# Fitting an antibody to the Cys-Pro-Trp-Cys site of NrdH-redoxin

An exposed tryptophan and proline need shelter from water, while an arginine beside them carries a charge that is costly to bury. That was the problem posed by this site on NrdH-redoxin, a small redox protein from Thermoplasmata. The binder was an antibody Fv, numbered here sequentially along each chain. All structures were models, and all binding outcomes were predicted from them rather than measured.

Target sequence: MLRTDEVLSAKPLGEDGFSTGSSKVVIYTSEGCPWCARTKQYLKSKGVSFKEINVSKNPAAIQDMIRVSGQTGTPVTVIKGQAVVGFDTARLDALLG

Starting design: VH: EVQLVESGGGLIQPGGSLRLSCVVSGFSVNKYYMSWIRQAPGKGLEWVSVISWLDFKSYADSVKGRFTISRDSSQNTLYLQMNSLRAEDTAVYYCARFRDYFDAWGQGTLVTVSS VL: DIQMTQSPSPLSASVGDRVTITCQASQDILYALNWYQQKPGKAPKLLIHDADKLQAGVPSRFSGSGSGTDFTFTISSLQPEDIATYYCQQSKSMRLTFGGGTKVEIK

The two are predicted to dock like this:
Amino acid sequence: MLRTDEVLSAKPLGEDGFSTGSSKVVIYTSEGCPWCARTKQYLKSKGVSFKEINVSKNPAAIQDMIRVSGQTGTPVTVIKGQAVVGFDTARLDALLG
Amino acid sequence: EVQLVESGGGLIQPGGSLRLSCVVSGFSVNKYYMSWIRQAPGKGLEWVSVISWLDFKSYADSVKGRFTISRDSSQNTLYLQMNSLRAEDTAVYYCARFRDYFDAWGQGTLVTVSS
Amino acid sequence: DIQMTQSPSPLSASVGDRVTITCQASQDILYALNWYQQKPGKAPKLLIHDADKLQAGVPSRFSGSGSGTDFTFTISSLQPEDIATYYCQQSKSMRLTFGGGTKVEIK
């Protein structure tokens, strides 16, 4: 089980998961998406800052998500310009380094 | 009080078509991941299809190209269109809601594909 | 797709026995494994989610453990009403797959 006490690089400021000067990670999410919640929790457990774009609340972002991922399912996590579809921890780990 | 009620099952010949319906109450069908799961007589559970809130659809390989999941928010109903039916499609078909796990199930509707 | 291999099946045990069912995933699914109970003629019922989280209203004799690829479901003291088929199901992937089921019978 992924433990909540696994080491995270804590974000001291409580911002929306983004810090200035870091590699940018964007996650496209939707309402009621369990894999979105799991992916966000996984990124937080790895100490990764991210920006969330909820396409249910911002439908204009759906076209951007489709452009980067080629499909309409959420979550889509964009790391180093590459799209990771779904809760794919192996792919996330590879891109996070 | 969440309820899911499947209907539309019956006896059909191989190659035929059926459309299953699942009327839901207590929640909106378009606000959750919804799924069809089937169980052949005396056999285990087999996931068939899922539809997301954004209409993303996924299918088991055994039914891909033959089955289509869809929904109608105005009638609060989930559908499974089954074409080119085969004997191995014979099963009880369950409608279920997914939130981290399948937390609500219908009673099932029997589809029998036989000459 | 992620294949789920469940064993044993079937399983016969006496009232009061400790019953153990295992489930093996074909790839790492972290904690994303659920256990369902199905009695004849009924829809499945969730017992345990996320490997070891007991669903509200489920008796404490039921438990789950494991992570990664190997998972265990345990009934600490089998009761007559526990006659059922038990299924594991992974939710790591949106292509949600079930184990083959374990039918538990009282001998």

At the start, heavy-chain Tyr33 and Phe98 covered target Pro34 and Trp35, while heavy-chain Asp100 and light-chain Asp50 formed salt bridges with target Arg38. Heavy-chain CDR-H2 met the neighboring loops, and light-chain CDR-L3 ran from target Trp35 toward Phe87 and Thr89.

## Around target Trp35 and Arg38

Trial 1 made heavy-chain Ser58Tyr + light-chain Met94Ile, and computed binding went up. The serine had made no lasting contact, whereas the tyrosine just reached target Thr72, Gly73 and Thr74. The isoleucine lay against target Trp35, as the methionine had, and heavy-chain Phe56 picked up target Met65. Fuller coverage of the loop may have helped, though neither mutation was tested alone. Both were carried forward.

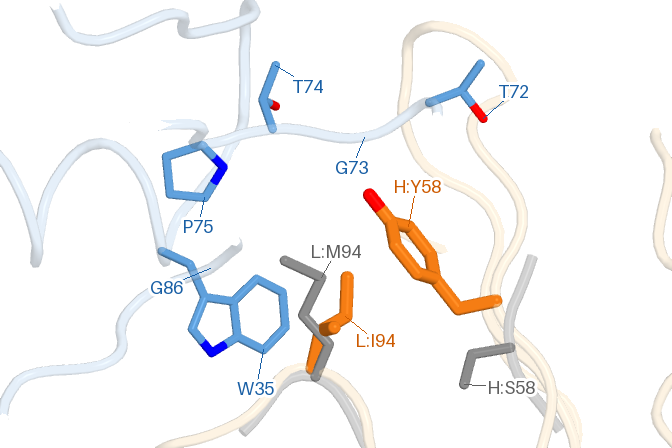
Heavy-chain Ser58Tyr + light-chain Met94Ile near target Trp35 and Thr72 to Thr74, with old side chains gray, new ones orange and target residues blue. These views use one predicted model apiece and draw its polar contacts as dashes; the text follows the consensus of the predictions, so the two can differ.

In trial 2, heavy-chain Trp53Arg + light-chain Asp52Thr + light-chain Ser91Asp gave a predicted gain. Light-chain Asp91 kept the serine's backbone hydrogen bonds to target Trp35 and Arg38 and added a salt bridge to Arg38. Heavy-chain Arg53 stayed against target Glu31 but gave up the tryptophan's contact with Gly32, and light-chain position 52 made no sustained contact in either form. The new charge pair was a plausible cause, but the credit belonged to the set, which became the running best.

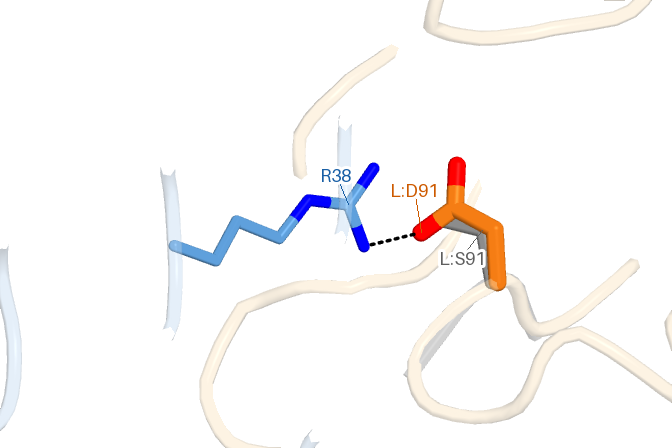
Light-chain Ser91Asp beside target Arg38.

Trial 3 tried light-chain Lys92His, and predicted affinity was far lower. The lysine had lain along target Phe87 and Thr89, hydrogen-bonding to the Phe87 backbone and to Thr89. Histidine kept the Phe87 packing and a backbone bond to target Trp35 but lost the rest. Its short, stiff side chain probably could not match the lysine's reach, and lysine stayed.

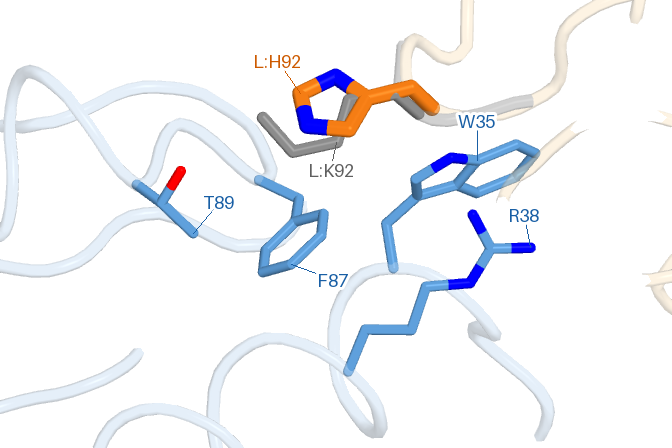
Light-chain Lys92His with target Trp35, Arg38, Phe87 and Thr89.

With light-chain Asp91Phe in trial 4, computed binding went down. The ring rested against target Arg38, replacing both the salt bridge and the backbone bond to that residue. Neighboring light-chain Lys92 also lost its bonds to target Trp35 and the Phe87 backbone. Light-chain Asp50 paired with the arginine instead, apparently without making up the difference, so the running best was unchanged.

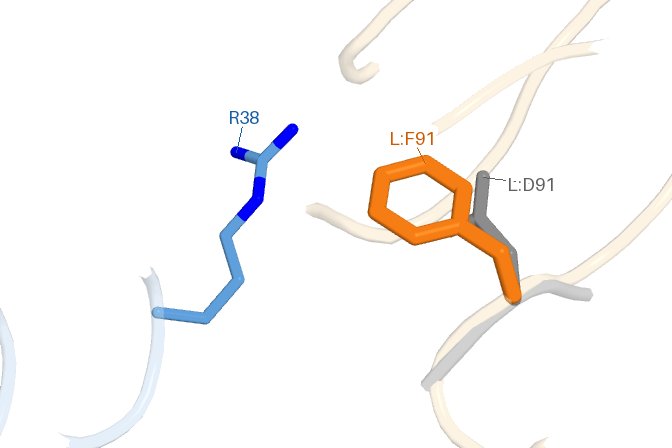
Light-chain Asp91Phe next to target Arg38.

## The target's Thr72 loop and the central contacts

Heavy-chain Phe56Met, in trial 5, brought a large predicted loss and was discarded. The phenylalanine had spanned target Met65, Thr72 and Gly73; methionine touched only Gly73, and the binder shifted on the target. Glycine leaves the backbone exposed, and a flat ring likely covered that surface better than a flexible chain could.

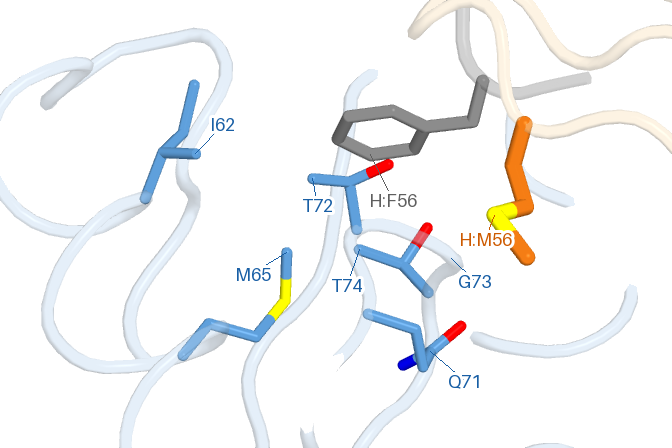
Heavy-chain Phe56Met facing target Met65, Thr72 and Gly73.

Trial 6, heavy-chain Tyr33Val + light-chain Tyr31Arg, was predicted to be severely damaging. No reliable placement of the binder emerged, so the new contacts were unknown. Heavy-chain Tyr33 had covered target Cys33, Pro34 and Trp35, a lot to ask of valine. Light-chain Tyr31 had grazed target Arg38, where another positive charge could be repelled. Either might have been responsible, and neither was kept.

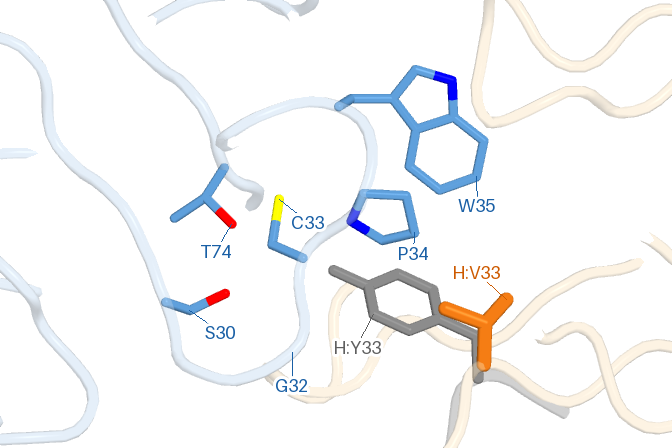
Heavy-chain Tyr33Val near target Cys33, Pro34 and Trp35, with the variant laid onto the earlier design's pose.

Trial 7 tested light-chain Asp91Glu, and computed binding fell sharply. Glutamate still formed the salt bridge to target Arg38, but the backbone bond to it vanished, and light-chain Lys92 lost the same bonds as in trial 4. The extra methylene probably displaced the loop. Since even phenylalanine had been less costly in the predictions, charge alone could not explain this position. Aspartate was retained.

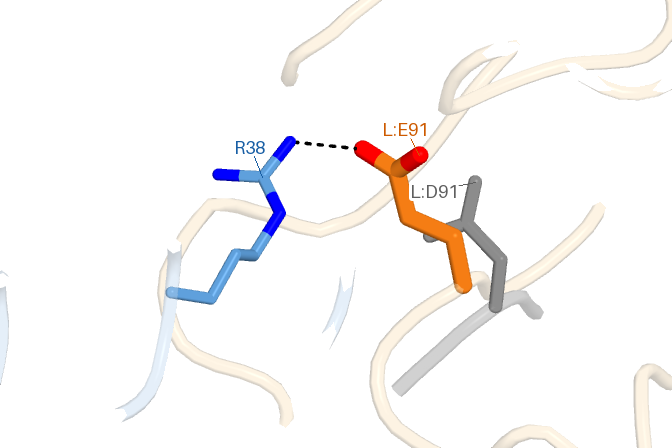
Light-chain Asp91Glu alongside target Arg38.

For heavy-chain Phe56Leu + heavy-chain Arg99Glu + light-chain Tyr31Ile, in trial 8, predicted affinity was much lower. The complex could not be modeled with confidence. The replaced arginine and tyrosine had only brushed target Pro34 and Arg38, respectively, so losing the ring over target Met65, Thr72 and Gly73 was the natural suspect, though an unproven one. The set was dropped.

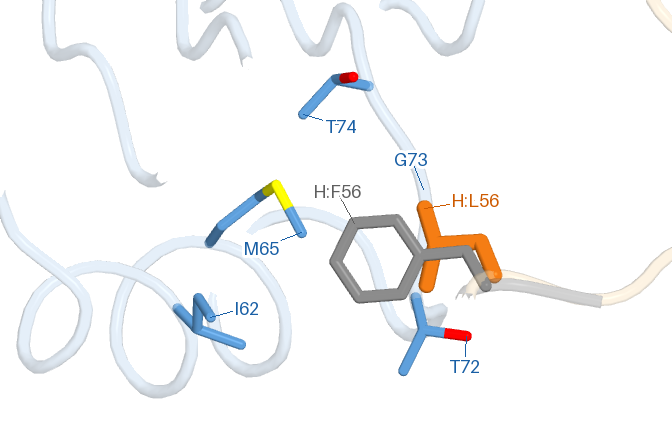
Heavy-chain Phe56Leu by target Met65, Thr72 and Gly73, with the variant superimposed on the earlier design's pose.

Trial 9 paired heavy-chain Arg99Phe + light-chain Asp91Gly, for a steep predicted loss. The phenylalanine made fuller contact with target Pro34 and reached Gly32. The glycine kept its backbone bonds but had no side chain to pair with target Arg38, and light-chain Asp50 again stepped in. The missing charge or a looser loop may have outweighed the added packing. Neither mutation went forward.

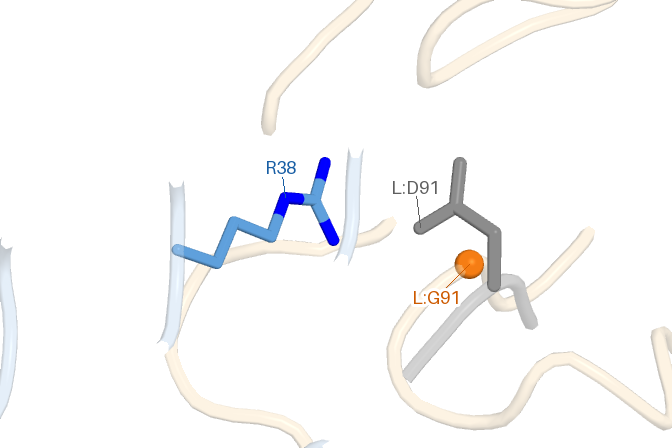
Light-chain Asp91Gly near target Arg38.

## The two flanks of the site

In trial 10, heavy-chain Phe56Tyr + heavy-chain Tyr58Leu + light-chain Lys92His drove computed binding far down. The model settled on no trustworthy arrangement. These mutations altered both flanks, the target's Thr72 loop and its Phe87–Thr89 patch. The histidine had already been costly alone, so little could be concluded about the other two, and the running best stood.

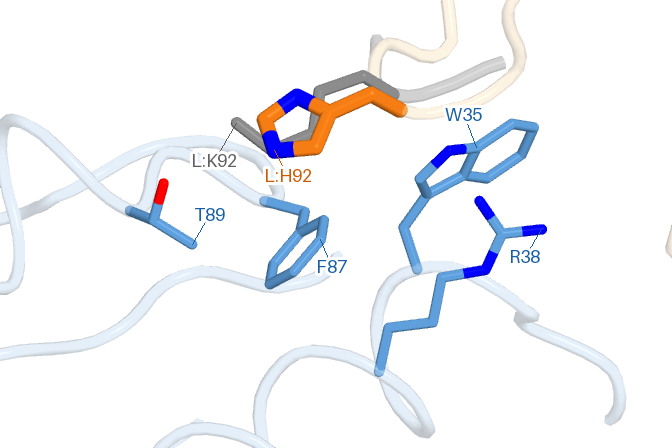
Light-chain Lys92His among target Trp35, Arg38, Phe87 and Thr89.

Trial 11 combined heavy-chain Phe56Tyr + light-chain Asp91Phe + light-chain Leu96Phe and was predicted to be highly damaging. The tyrosine held target Thr72 but lost Met65 and Gly73, perhaps because its hydroxyl fitted poorly there. Light-chain Phe91 again forfeited the salt bridge, while light-chain Phe96 met target Trp35 as leucine had. Light-chain Lys92 also let go of target Thr89. With losses on both flanks, no single cause stood out, and the set was rejected.

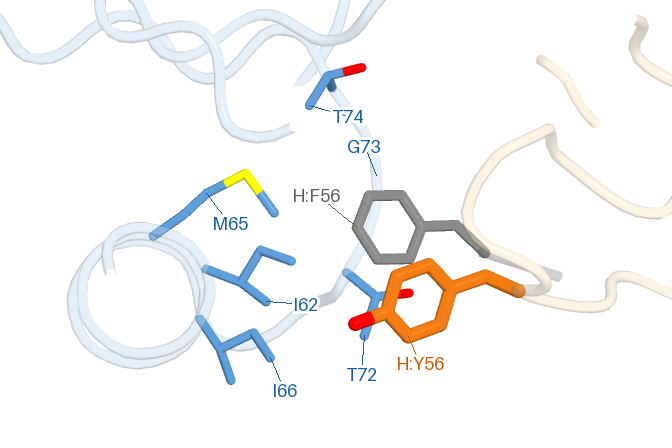
Heavy-chain Phe56Tyr opposite target Met65, Thr72 and Gly73.

Heavy-chain Leu54Asp + heavy-chain Asp100Leu + light-chain Ile94Met, in trial 12, left predicted affinity far lower. Heavy-chain position 54 traded packing against target Ser30 for a hydrogen bond to Ser56. Heavy-chain Leu100 pressed against target Pro34 and Arg38, which the aspartate had only skimmed in the running best, and the methionine stayed on target Trp35. Putting an acid near target Glu31 while removing one near Arg38 may have been unfavorable. None was adopted.

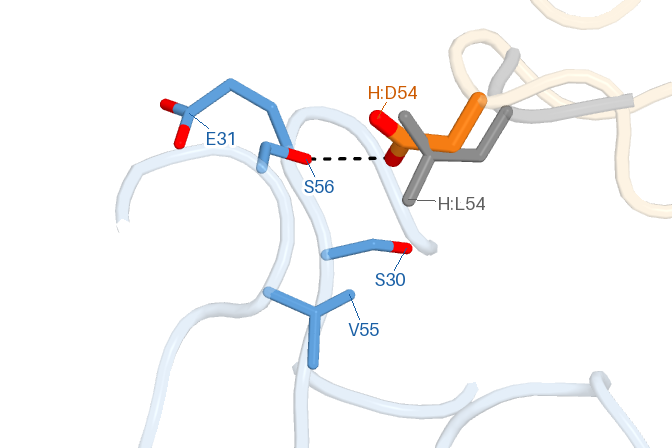
Heavy-chain Leu54Asp with target Ser30, Glu31, Val55 and Ser56.

## Side chains bordering the target's helix

Trial 13 introduced light-chain Ala32Tyr, and computed binding went up. Alanine had hardly reached target Arg38, whereas tyrosine lay against both Arg38 and Phe87. The ring probably filled unused space, offering a face suited to an arginine and an aromatic neighbor while sparing the salt bridge from light-chain Asp91. Light-chain Lys92 lost its bond to the Phe87 backbone and light-chain Leu96 left target Trp35, so those contacts appeared dispensable. This became the running best.

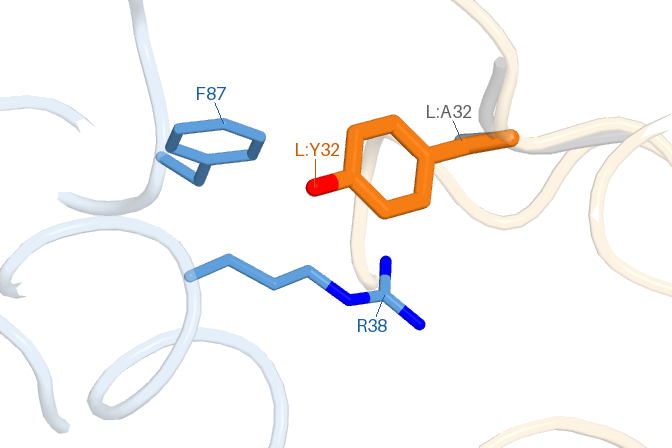
Light-chain Ala32Tyr with target Arg38 and Phe87.

Trial 14 made heavy-chain Phe98Ile + light-chain Ser93Ile + light-chain Ile94Trp, with a large predicted loss. Heavy-chain Ile98 lost the phenylalanine's hold on target Pro34 and Trp35. Light-chain position 93 still only grazed Trp35, and position 94 still leaned on it. Heavy-chain Asp100 also lost a salt bridge to target Arg38, and light-chain Lys92 left target Thr89. Uncovering the hydrophobic center likely contributed, and the set was discarded.

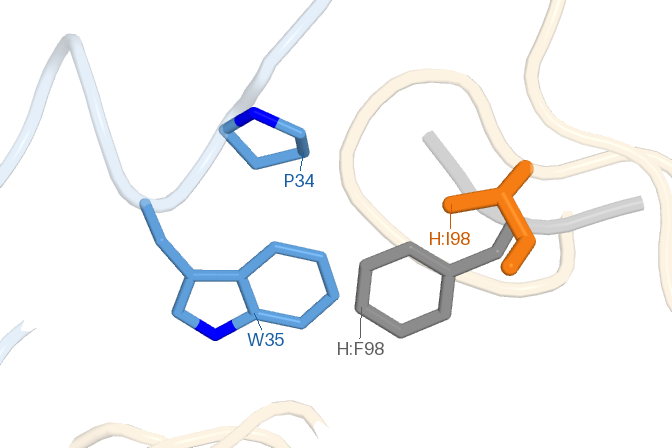
Heavy-chain Phe98Ile beside target Pro34 and Trp35.

In trial 15, heavy-chain Tyr33Trp + light-chain Ile94Leu sent computed binding sharply down. The tryptophan kept the tyrosine's contacts with target Cys33, Pro34 and Trp35 and added a hydrogen bond to the Gly32 backbone. The leucine remained on target Trp35, while light-chain Leu30 lost target Phe87. These contacts did not explain so large a drop, and neither mutation was kept.

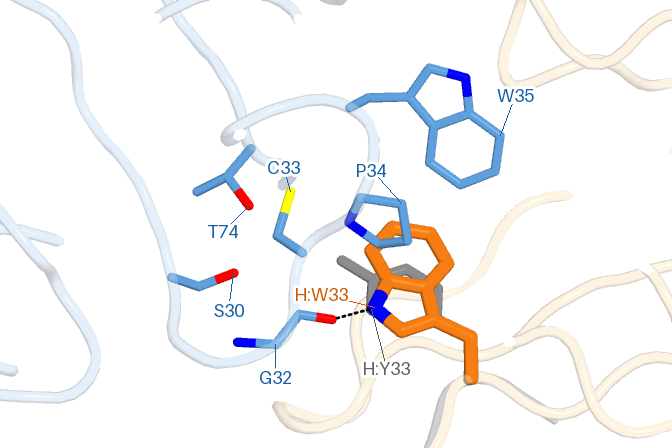
Heavy-chain Tyr33Trp near target Gly32, Cys33, Pro34 and Trp35.

## What the site asked of a binder

The best design overall came from trial 13, with a confidently modeled interface and far higher predicted affinity than the start. It carried heavy-chain Trp53Arg and Ser58Tyr, and light-chain Ala32Tyr, Asp52Thr, Ser91Asp and Met94Ile.

Final design: VH: EVQLVESGGGLIQPGGSLRLSCVVSGFSVNKYYMSWIRQAPGKGLEWVSVISRLDFKYYADSVKGRFTISRDSSQNTLYLQMNSLRAEDTAVYYCARFRDYFDAWGQGTLVTVSS VL: DIQMTQSPSPLSASVGDRVTITCQASQDILYYLNWYQQKPGKAPKLLIHDATKLQAGVPSRFSGSGSGTDFTFTISSLQPEDIATYYCQQDKSIRLTFGGGTKVEIK

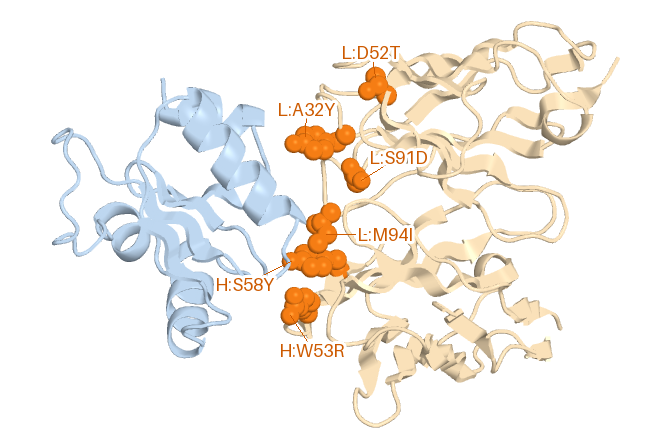
The final complex, with the target pale blue, the binder pale orange and side chains that differ from the start as orange spheres.

The predictions favored a hydrophobic cover for target Pro34 and Trp35, supplied by heavy-chain Tyr33 and Phe98 with light-chain Ile94, although those positions were only changed alongside others. Single mutations gave firmer evidence for a short acid at light-chain 91 facing target Arg38, a tyrosine at light-chain 32 spanning Arg38 and Phe87, a long lysine at light-chain 92 reaching Thr89, and a phenylalanine at heavy-chain 56 over Met65, Thr72 and Gly73.

They argued against lengthening or removing that acid, swapping the lysine for histidine, or giving up the central aromatic rings. Even conservative substitutions could bring heavy predicted losses, so the models favored filling vacant space while keeping the established packing and charge pairing in place.